Researcher: The target is a Sel1 repeat family protein from Caulobacteraceae: MGFRFWKGLHMAQDTDETIDRLFNAGDDAWEEGDEAKAFGFFKQAAELGDIAAMLNVGYFLDEGLGVKADKAAALDWYRKAYDLGDASAANNIAILCREKNDAAGAADWFAKAADLGDGDALVELAKINIEGKGVPADEAKARAYLEKALGLPVDNGEDDGSIDVDQPFISQDGHEEAVELLAGLTR

The starting binder is a nanobody, numbered sequentially along its chain: EVQLQESGGGLVQAGGSLRLSCAASGSIFEEDYLGWYRQAPGKQREVVAVIISEDDTTYVDSVKGRFTISRDNAKNTVYLQMNSLKPEDTAVYYCNVMISDEDYEEEWGKGTLVTVSS

Structure prediction before any mutation:
Amino acid sequence: MGFRFWKGLHMAQDTDETIDRLFNAGDDAWEEGDEAKAFGFFKQAAELGDIAAMLNVGYFLDEGLGVKADKAAALDWYRKAYDLGDASAANNIAILCREKNDAAGAADWFAKAADLGDGDALVELAKINIEGKGVPADEAKARAYLEKALGLPVDNGEDDGSIDVDQPFISQDGHEEAVELLAGLTR
Amino acid sequence: EVQLQESGGGLVQAGGSLRLSCAASGSIFEEDYLGWYRQAPGKQREVVAVIISEDDTTYVDSVKGRFTISRDNAKNTVYLQMNSLKPEDTAVYYCNVMISDEDYEEEWGKGTLVTVSS
Repeated sequence: MGFRFWKGLHMAQDTDETIDRLFNAGDDAWEEGDEAKAFGFFKQAAELGDIAAMLNVGYFLDEGLGVKADKAAALDWYRKAYDLGDASAANNIAILCREKNDAAGAADWFAKAADLGDGDALVELAKINIEGKGVPADEAKARAYLEKALGLPVDNGEDDGSIDVDQPFISQDGHEEAVELLAGLTR
Repeated sequence: EVQLQESGGGLVQAGGSLRLSCAASGSIFEEDYLGWYRQAPGKQREVVAVIISEDDTTYVDSVKGRFTISRDNAKNTVYLQMNSLKPEDTAVYYCNVMISDEDYEEEWGKGTLVTVSS
């Protein structure tokens, strides 16, 4: 499970139109390999309240892209995005917990991501319960998480209107992993 | 190292105009990115106008059509022309430069107060 970020066209209202231009400038700079420029524009959009930009600023600070790496500052930006309802931010915090060998914290933050509709976080929770990392091993819990994940709409990356990003969904890779893991538990 | 100094603030009647200047102590290069921010009493500092690229500028909606950001590289100076000023434009105005030669680095001016009376 990797860190999440936002890339691509951003749509907006009046203040959101300025946010969109700043975000798109950041994305263009990123495509050109100018990470410092990308960070600066994403930071301006994040300061205007854009959640996707908050996630990206956190990611750049986390990885040291165009800016001196600062995991504490990254956590602060992820927390702001999470407080505004961003499931991907909760996922990124969970990964930061893993990097610090805080398995219980990682499990807690994956649960928060799942509560916000992140179907891939359900698969992570299943693996945590199979292995007993940060929580006691619990095959019944793992199965329940996998069954819930498999009941979600699958995002195959196509814009066909089948996915409402404001509702729970799971990635194609997450769905495939859930199928494989559940089969392993059953037989 | 770049040091920035704003000037041109003051007291102005609603509907009036001001031109803010931001003089840099070092060279401002074409690839350096420039913006104007403002901080009203009791509020967070917010972006007002940005030069995104050489000929591309953007503005927050509240100032669109009234404010113009520009630069004069020969004078090492950034400007903010503010027309049709409103009391809600009252703030300390800061210029900012983002240096793109290495890791992200930004420099701020000390600010200039603009007061717009009704």

How does it sit?

Modeller: Every pose and outcome here is computed from predicted structures, with nothing measured. The binder lies across a largely helical surface. Its CDR2 covers target T18, R21 and L22, with a salt bridge from binder D56 to R21. CDR1 meets target K37 and F41, CDR3 reaches over to the target's G66–V67 loop, and the framework touches target E17, Q44 and L48.

Researcher: The first trial is D103Y, in CDR3, where the aspartate rests against target V67. What does it do to binding?

Modeller: Predicted binding strengthens, making this the best design so far. The tyrosine lies against target G66 as well as V67, and binder I52 picks up target L22. A ring probably suits this nonpolar spot better than a charge.

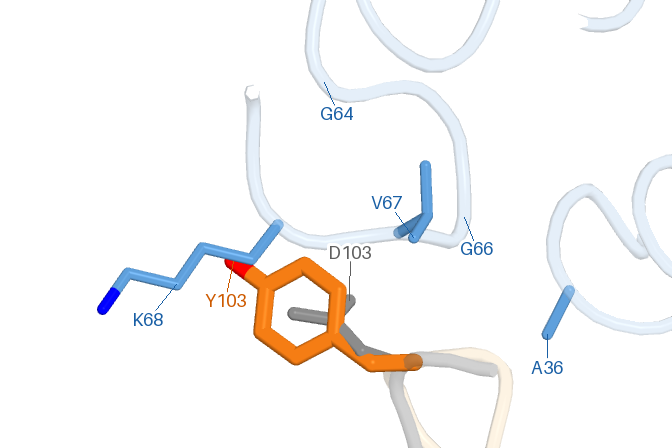
D103Y beside target G66, V67 and K68, with the old side chain gray, the new one orange and target residues blue. Only one of the repeated predictions is pictured each time, with dashes for its possible hydrogen bonds; the text counts only contacts that most of the models share.

Researcher: Next is Y33F+E102R+Y103I+Y104F. Binder Y33 hydrogen-bonds to target K37 and touches F41, while E102 grazes A36 and G66. Binder Y103 covers the loop, and Y104 lies on target A36, F39 and G40, pairing backbones with G66. Is binding impaired?

Modeller: Yes, severely, in the prediction. No reliable pose emerges, so no single mutation can be blamed.

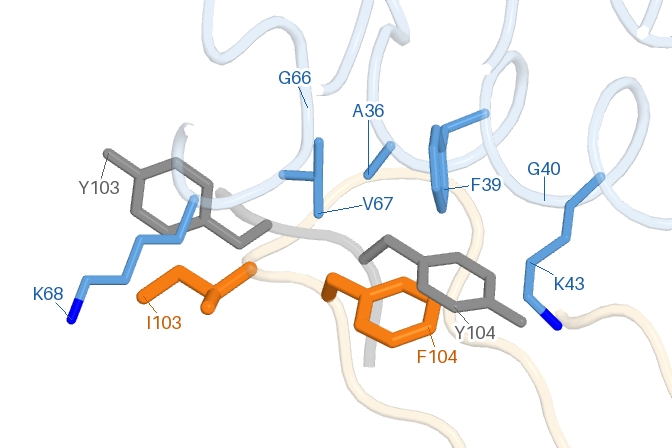
Y104F and Y103I, overlaid on the earlier pose, near target F39, G40 and V67.

Researcher: Y33F+I52F+E102K+Y104H changes three of those positions, plus CDR2's I52, which contacts target R21, L22 and F41. Does the hold loosen?

Modeller: Yes, the modelled hold is greatly reduced, and the binder shifts. Its F33 takes over the patch I52 held, F52 keeps only target R21, H104 and K102 make just glancing contact, and two CDR2 backbone hydrogen bonds vanish. Both ends of the interface appear disturbed.

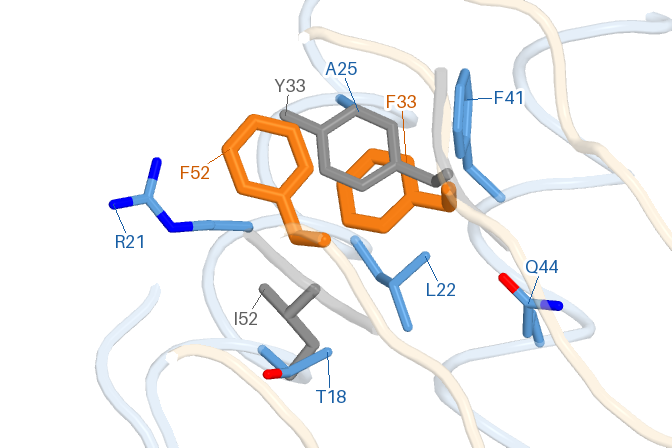
Y33F and I52F near target R21, L22 and F41, with the old binder overlaid on the new pose.

Researcher: Consider V50P+D56E+S100N+Y104E. Besides D56 and Y104, it replaces binder V50, which touches target L22 and Q44, and S100, which skims D34, A36 and K37. Does it bind more or less avidly?

Modeller: Far less avidly, by prediction, with no dependable pose. Proline may distort its strand, and glutamate may suit the nonpolar site around target F39 poorly, but these effects are not separated.

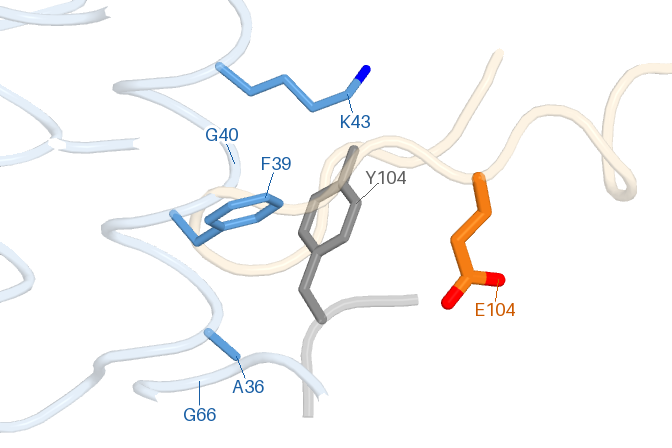
Y104E, overlaid on the earlier pose, near target A36, F39 and G40.

Researcher: In CDR3, D101 brushes target A36, and E106 now only brushes target K43. Assess whether D101L+E106K damages binding.

Modeller: It does; predicted binding suffers badly, and the placement is uncertain. Such light contacts hardly explain that, though a lysine facing target K43 could be repelled.

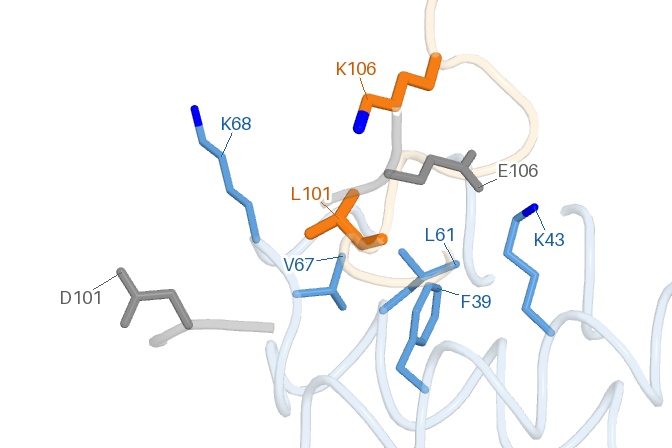
D101L and E106K, overlaid on the earlier pose, near target K43, V67 and K68.

Researcher: Binder T57 hydrogen-bonds to target R21 through its backbone, and S100 makes little contact. Does T57Q+S100H compromise binding relative to the best design so far?

Modeller: No, it roughly matches it in the prediction, and is not kept. Binder Q57 retains the bond, which needs no particular side chain. H100 hydrogen-bonds to target D34 and leans on A36 and K37, so there seems to be room for a ring.

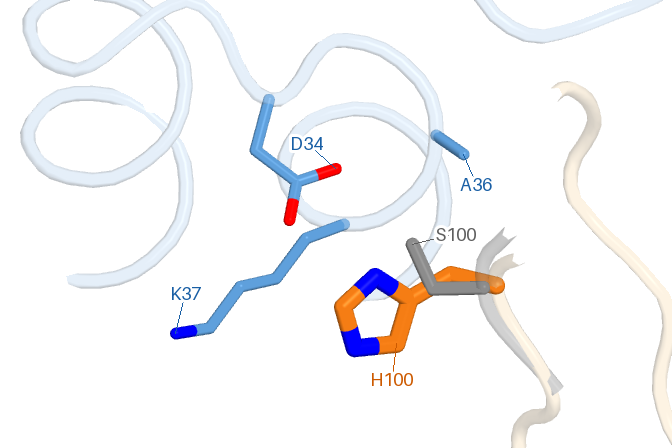
S100H beside target D34, A36 and K37.

Researcher: What follows from E31P+S100G+D101E+Y104G? CDR1's E31 skims target K37, S100 and D101 touch lightly, and Y104 lies over target F39 and G40.

Modeller: Computed binding becomes much weaker, without a trustworthy pose. Removing the ring at 104 is a plausible cause, although two glycines and a proline could also reshape the loops.

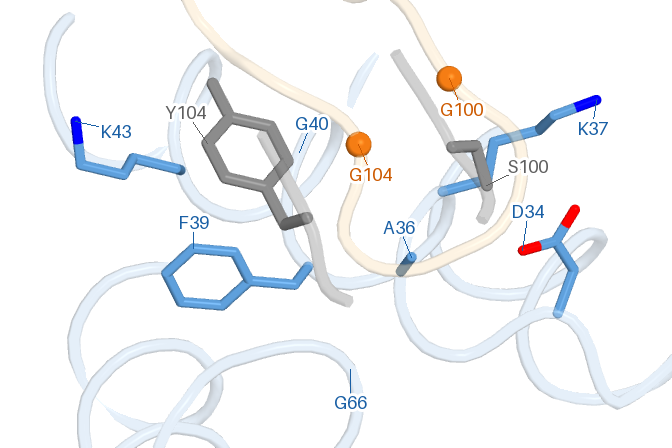
Y104G and S100G near target K37, F39 and G40.

Researcher: S100D alone replaces the serine that skims target D34, A36 and K37. Does it impair binding?

Modeller: Yes, predicted binding is impaired. The aspartate forms a salt bridge with target K37, but the binder shifts: its I52 leaves target F41, and its T57 and T58 trade R21 for T18 and D16. The new charge pair apparently fails to repay that rearrangement.

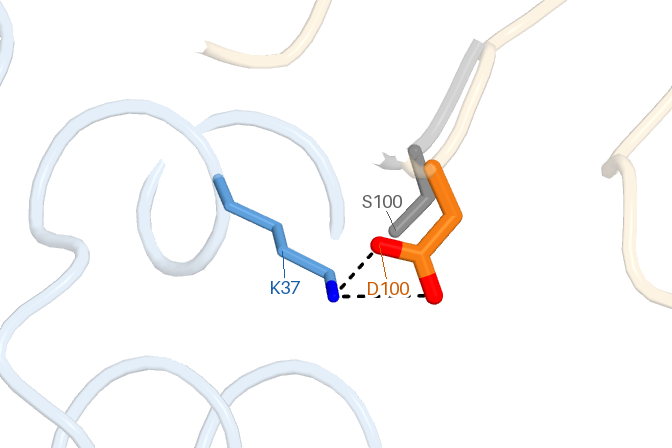
S100D beside target K37, with the old binder overlaid on the new pose.

Researcher: V50S+D56W+Y103M+Y104W alters the valine on target L22 and Q44, the aspartate paired with target R21, and the tyrosines on the loop and F39. Is the hold reduced?

Modeller: Yes, the expected hold drops sharply. Binder W56 spreads over target R21, L22, A25 and F41, W104 keeps the G66 backbone bond, M103 touches V67 and K68, and S50 hydrogen-bonds to Q44. Yet the salt bridge is gone and the pose moves, costing framework contacts with target Q44 and L48. The bulkier rings may force a poorer fit.

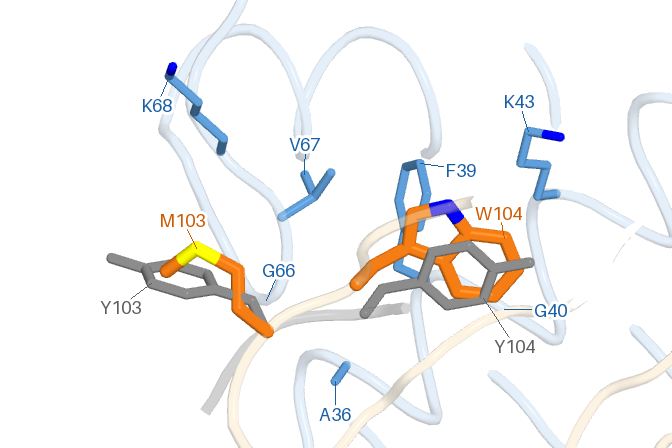
Y104W and Y103M near target F39, K43, V67 and K68.

Researcher: Binder Y33 engages target K37 and F41, while E102 grazes A36 and G66. After Y33T+E102G, is binding more or less avid?

Modeller: Apparently neither; predicted binding is about unchanged, and the pair is set aside. Threonine keeps target F41 but loses K37, and glycine remains marginal. The tyrosine's hydrogen bond looks dispensable.

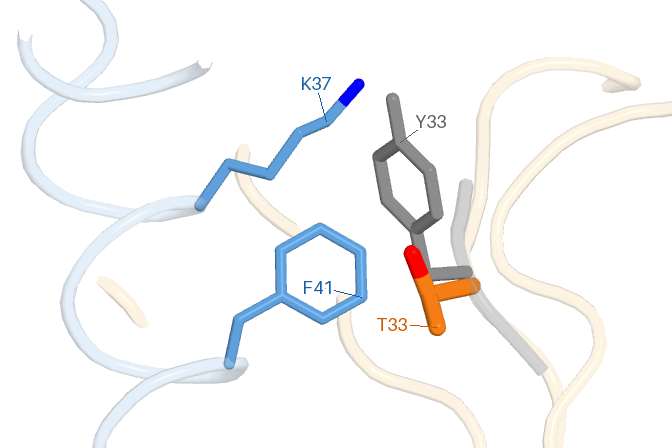
Y33T beside target K37 and F41.

Researcher: Does S100L+Y104D damage binding? It replaces the serine near target K37 and the tyrosine on target A36, F39 and G40.

Modeller: It does, heavily, as modelled, and no convincing pose is found. As with Y104E, an acid on that nonpolar patch is suspect, but the leucine cannot be cleared.

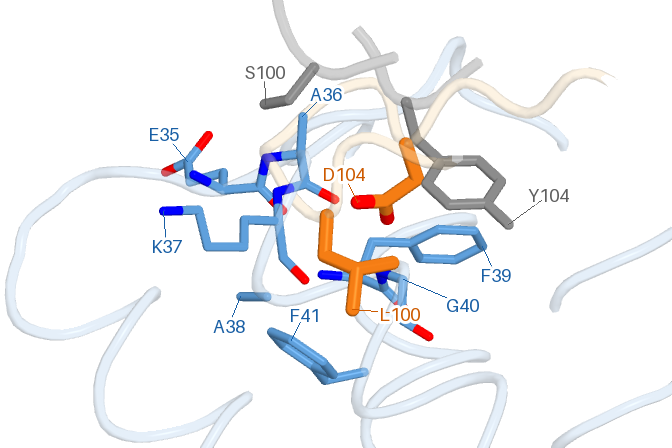
Y104D and S100L, overlaid on the earlier pose, near target A36, K37 and F39.

Researcher: E31D+S100F changes two binder residues that only skim target K37, with S100 also near D34 and A36. Is binding compromised?

Modeller: No, it is a predicted improvement and becomes the best design so far, alongside D103Y. Binder F100 settles against target A36, K37 and G40, while D31 has no consistent contact. The framework trades target Q44 and L48 for E47. Added nonpolar packing is a likely reason, though neither mutation is tested alone.

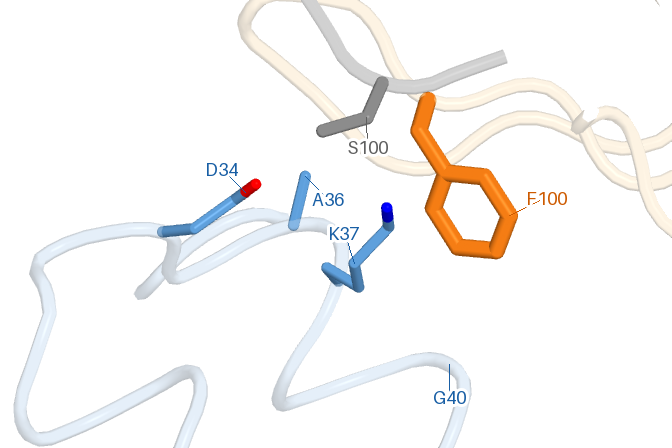
S100F beside target A36, K37 and G40.

Researcher: In this design, Y104 touches target F39, G40 and K43 and keeps its backbone bond to G66. What does Y104F alone do?

Modeller: Predicted binding weakens. Phenylalanine keeps all those contacts and adds target A36, so the contacts do not explain the loss.

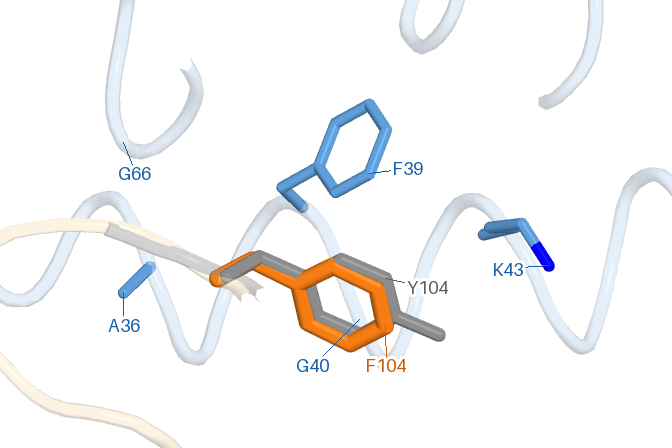
Y104F beside target A36, F39, G40 and K43.

Researcher: Binder Y33 now rests on target F41 and Q44. Does Y33E impair binding?

Modeller: Yes, computed binding is poorer. Glutamate retains only target F41, and binder F100 slips off target G40. A charge may be an awkward neighbour for F41, where neutral threonine seemed tolerated.

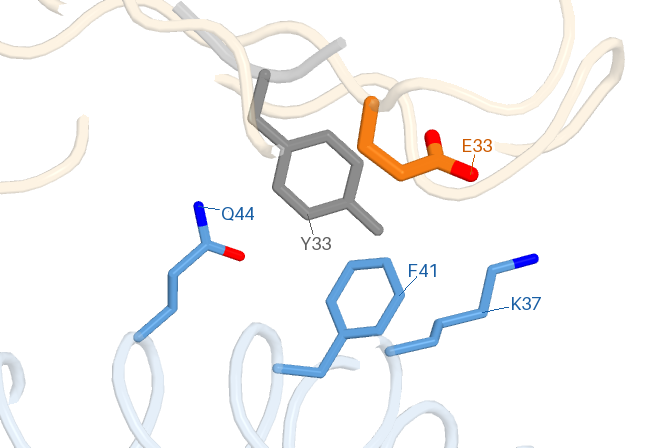
Y33E near target K37, F41 and Q44.

Researcher: E102G+Y104F changes the glutamate grazing target A36 and G66 and the tyrosine on F39, G40 and K43. Does the hold slacken?

Modeller: Yes, the predicted hold is reduced. Binder F104 sits as it did alone, G102 merely brushes target A36, and the framework returns from target E47 to Q44 and L48. The glycine does not appear to rescue Y104F.

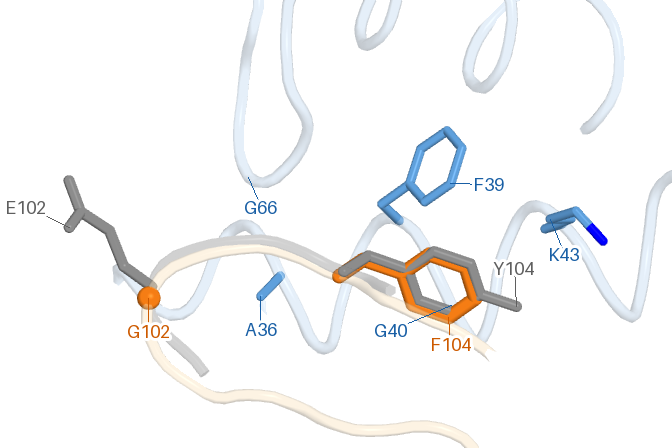
Y104F and E102G near target A36, F39 and G66.

Researcher: Y33T+E102G+Y104F+E105R combines those two with changes at Y33, on target F41 and Q44, and CDR3's E105, which has no lasting contact. More or less avid?

Modeller: More avid, the prediction suggests, and all four join the best design so far. Binder T33 touches target F41, F104 keeps its site, and G102 and R105 make little or no contact. Binder I52 gains target L22 and F41, and Y37 hydrogen-bonds to target Q44 instead of E47. The smaller threonine may let CDR2 settle, or arginine may complement this acidic target from a distance, but neither effect is isolated.

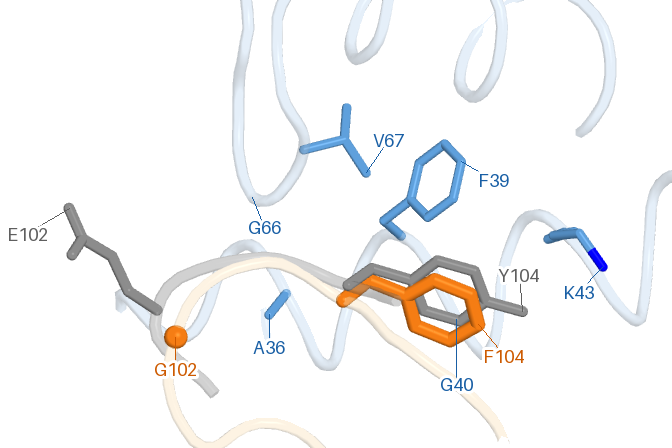
Y104F and E102G near target F39, G40, K43 and G66.

Researcher: Binder D31 now forms a salt bridge with target K37, close to the like-charged D34. Binder T33 touches target F41, I52 spans R21, L22 and F41, and Y103 covers G66 to K68. Does D31L+T33D+I52V+Y103L damage binding?

Modeller: It does; modelled binding falls steeply. Binder L103 keeps the loop contacts, but L31 and D33 disengage, V52 reaches only target F41, and CDR2 loses hydrogen bonds to target T18 and R21. Thinner packing around F41 and the lost salt bridge may both contribute.

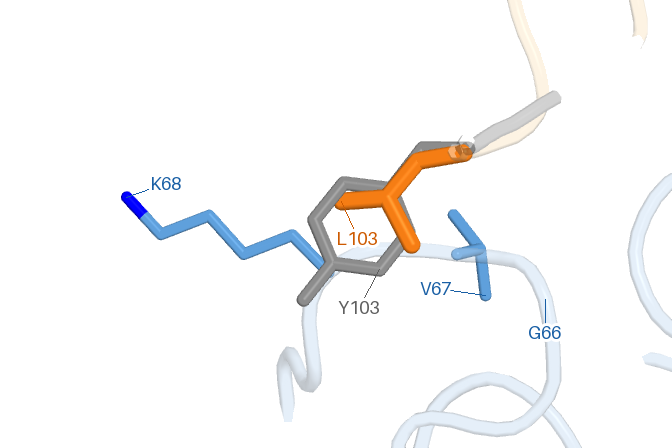
Y103L beside target G66, V67 and K68.

Researcher: Binder T57 and Y59 make backbone bonds to target R21 and T18, M98 lies on G40, F41 and Q44, and E106 pairs with K43. Does T57M+Y59H+M98L+E106A compromise binding?

Modeller: Yes, greatly, by prediction, and no credible pose remains. Alanine cannot keep the salt bridge, and branched leucine may fit less well than methionine, but the cause is unresolved.

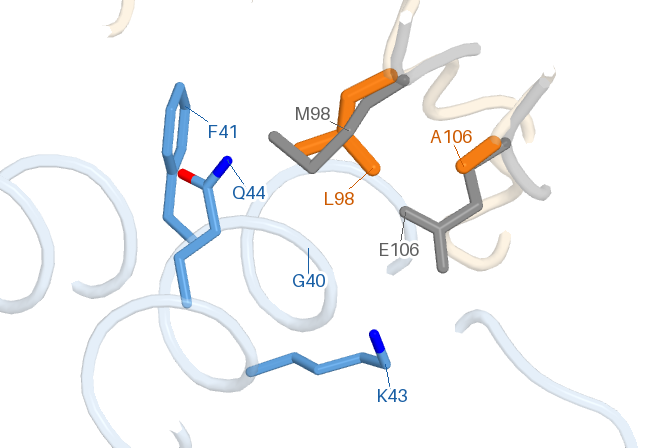
M98L and E106A, overlaid on the earlier pose, near target G40, F41, K43 and Q44.

Researcher: Which design is best overall?

Modeller: The one carrying E31D+Y33T+S100F+E102G+D103Y+Y104F+E105R. Its interface is confidently modelled, and its predicted binding is far better than the start's: EVQLQESGGGLVQAGGSLRLSCAASGSIFEDDTLGWYRQAPGKQREVVAVIISEDDTTYVDSVKGRFTISRDNAKNTVYLQMNSLKPEDTAVYYCNVMIFDGYFREEWGKGTLVTVSS

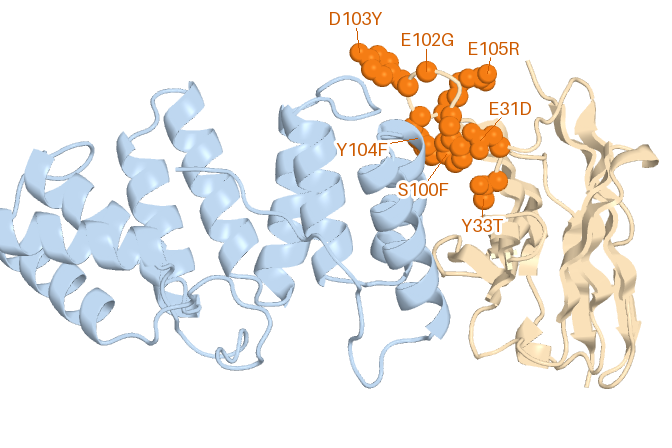
The final complex, with the target pale blue, the binder pale orange and side chains that differ from the start as orange spheres.

Researcher: What does this target want from a binder?

Modeller: The predictions favor aromatic rings in CDR3: at 100 against target A36 and K37, at 103 on the G66–K68 loop, and at 104 over F39 and G40, with its backbone bonded to G66. At 104, tyrosine beats phenylalanine in a direct swap, although phenylalanine serves in the best combination.

They also favor keeping hydrophobic I52 and M98 around target F41, a neutral residue at 33, and the binder's backbone bonds from 57 and 59 to target R21 and T18. Binder D31, D56 and E106 pair with target K37, R21 and K43, and binder K64 with target E17, though their individual worth is untested.

They disfavor acids at 33 and 100, even one that gains a salt bridge. Replacing 104 with glycine, an acid, histidine or tryptophan, or removing the acid at 106, also looks risky, though those changes appear only alongside others.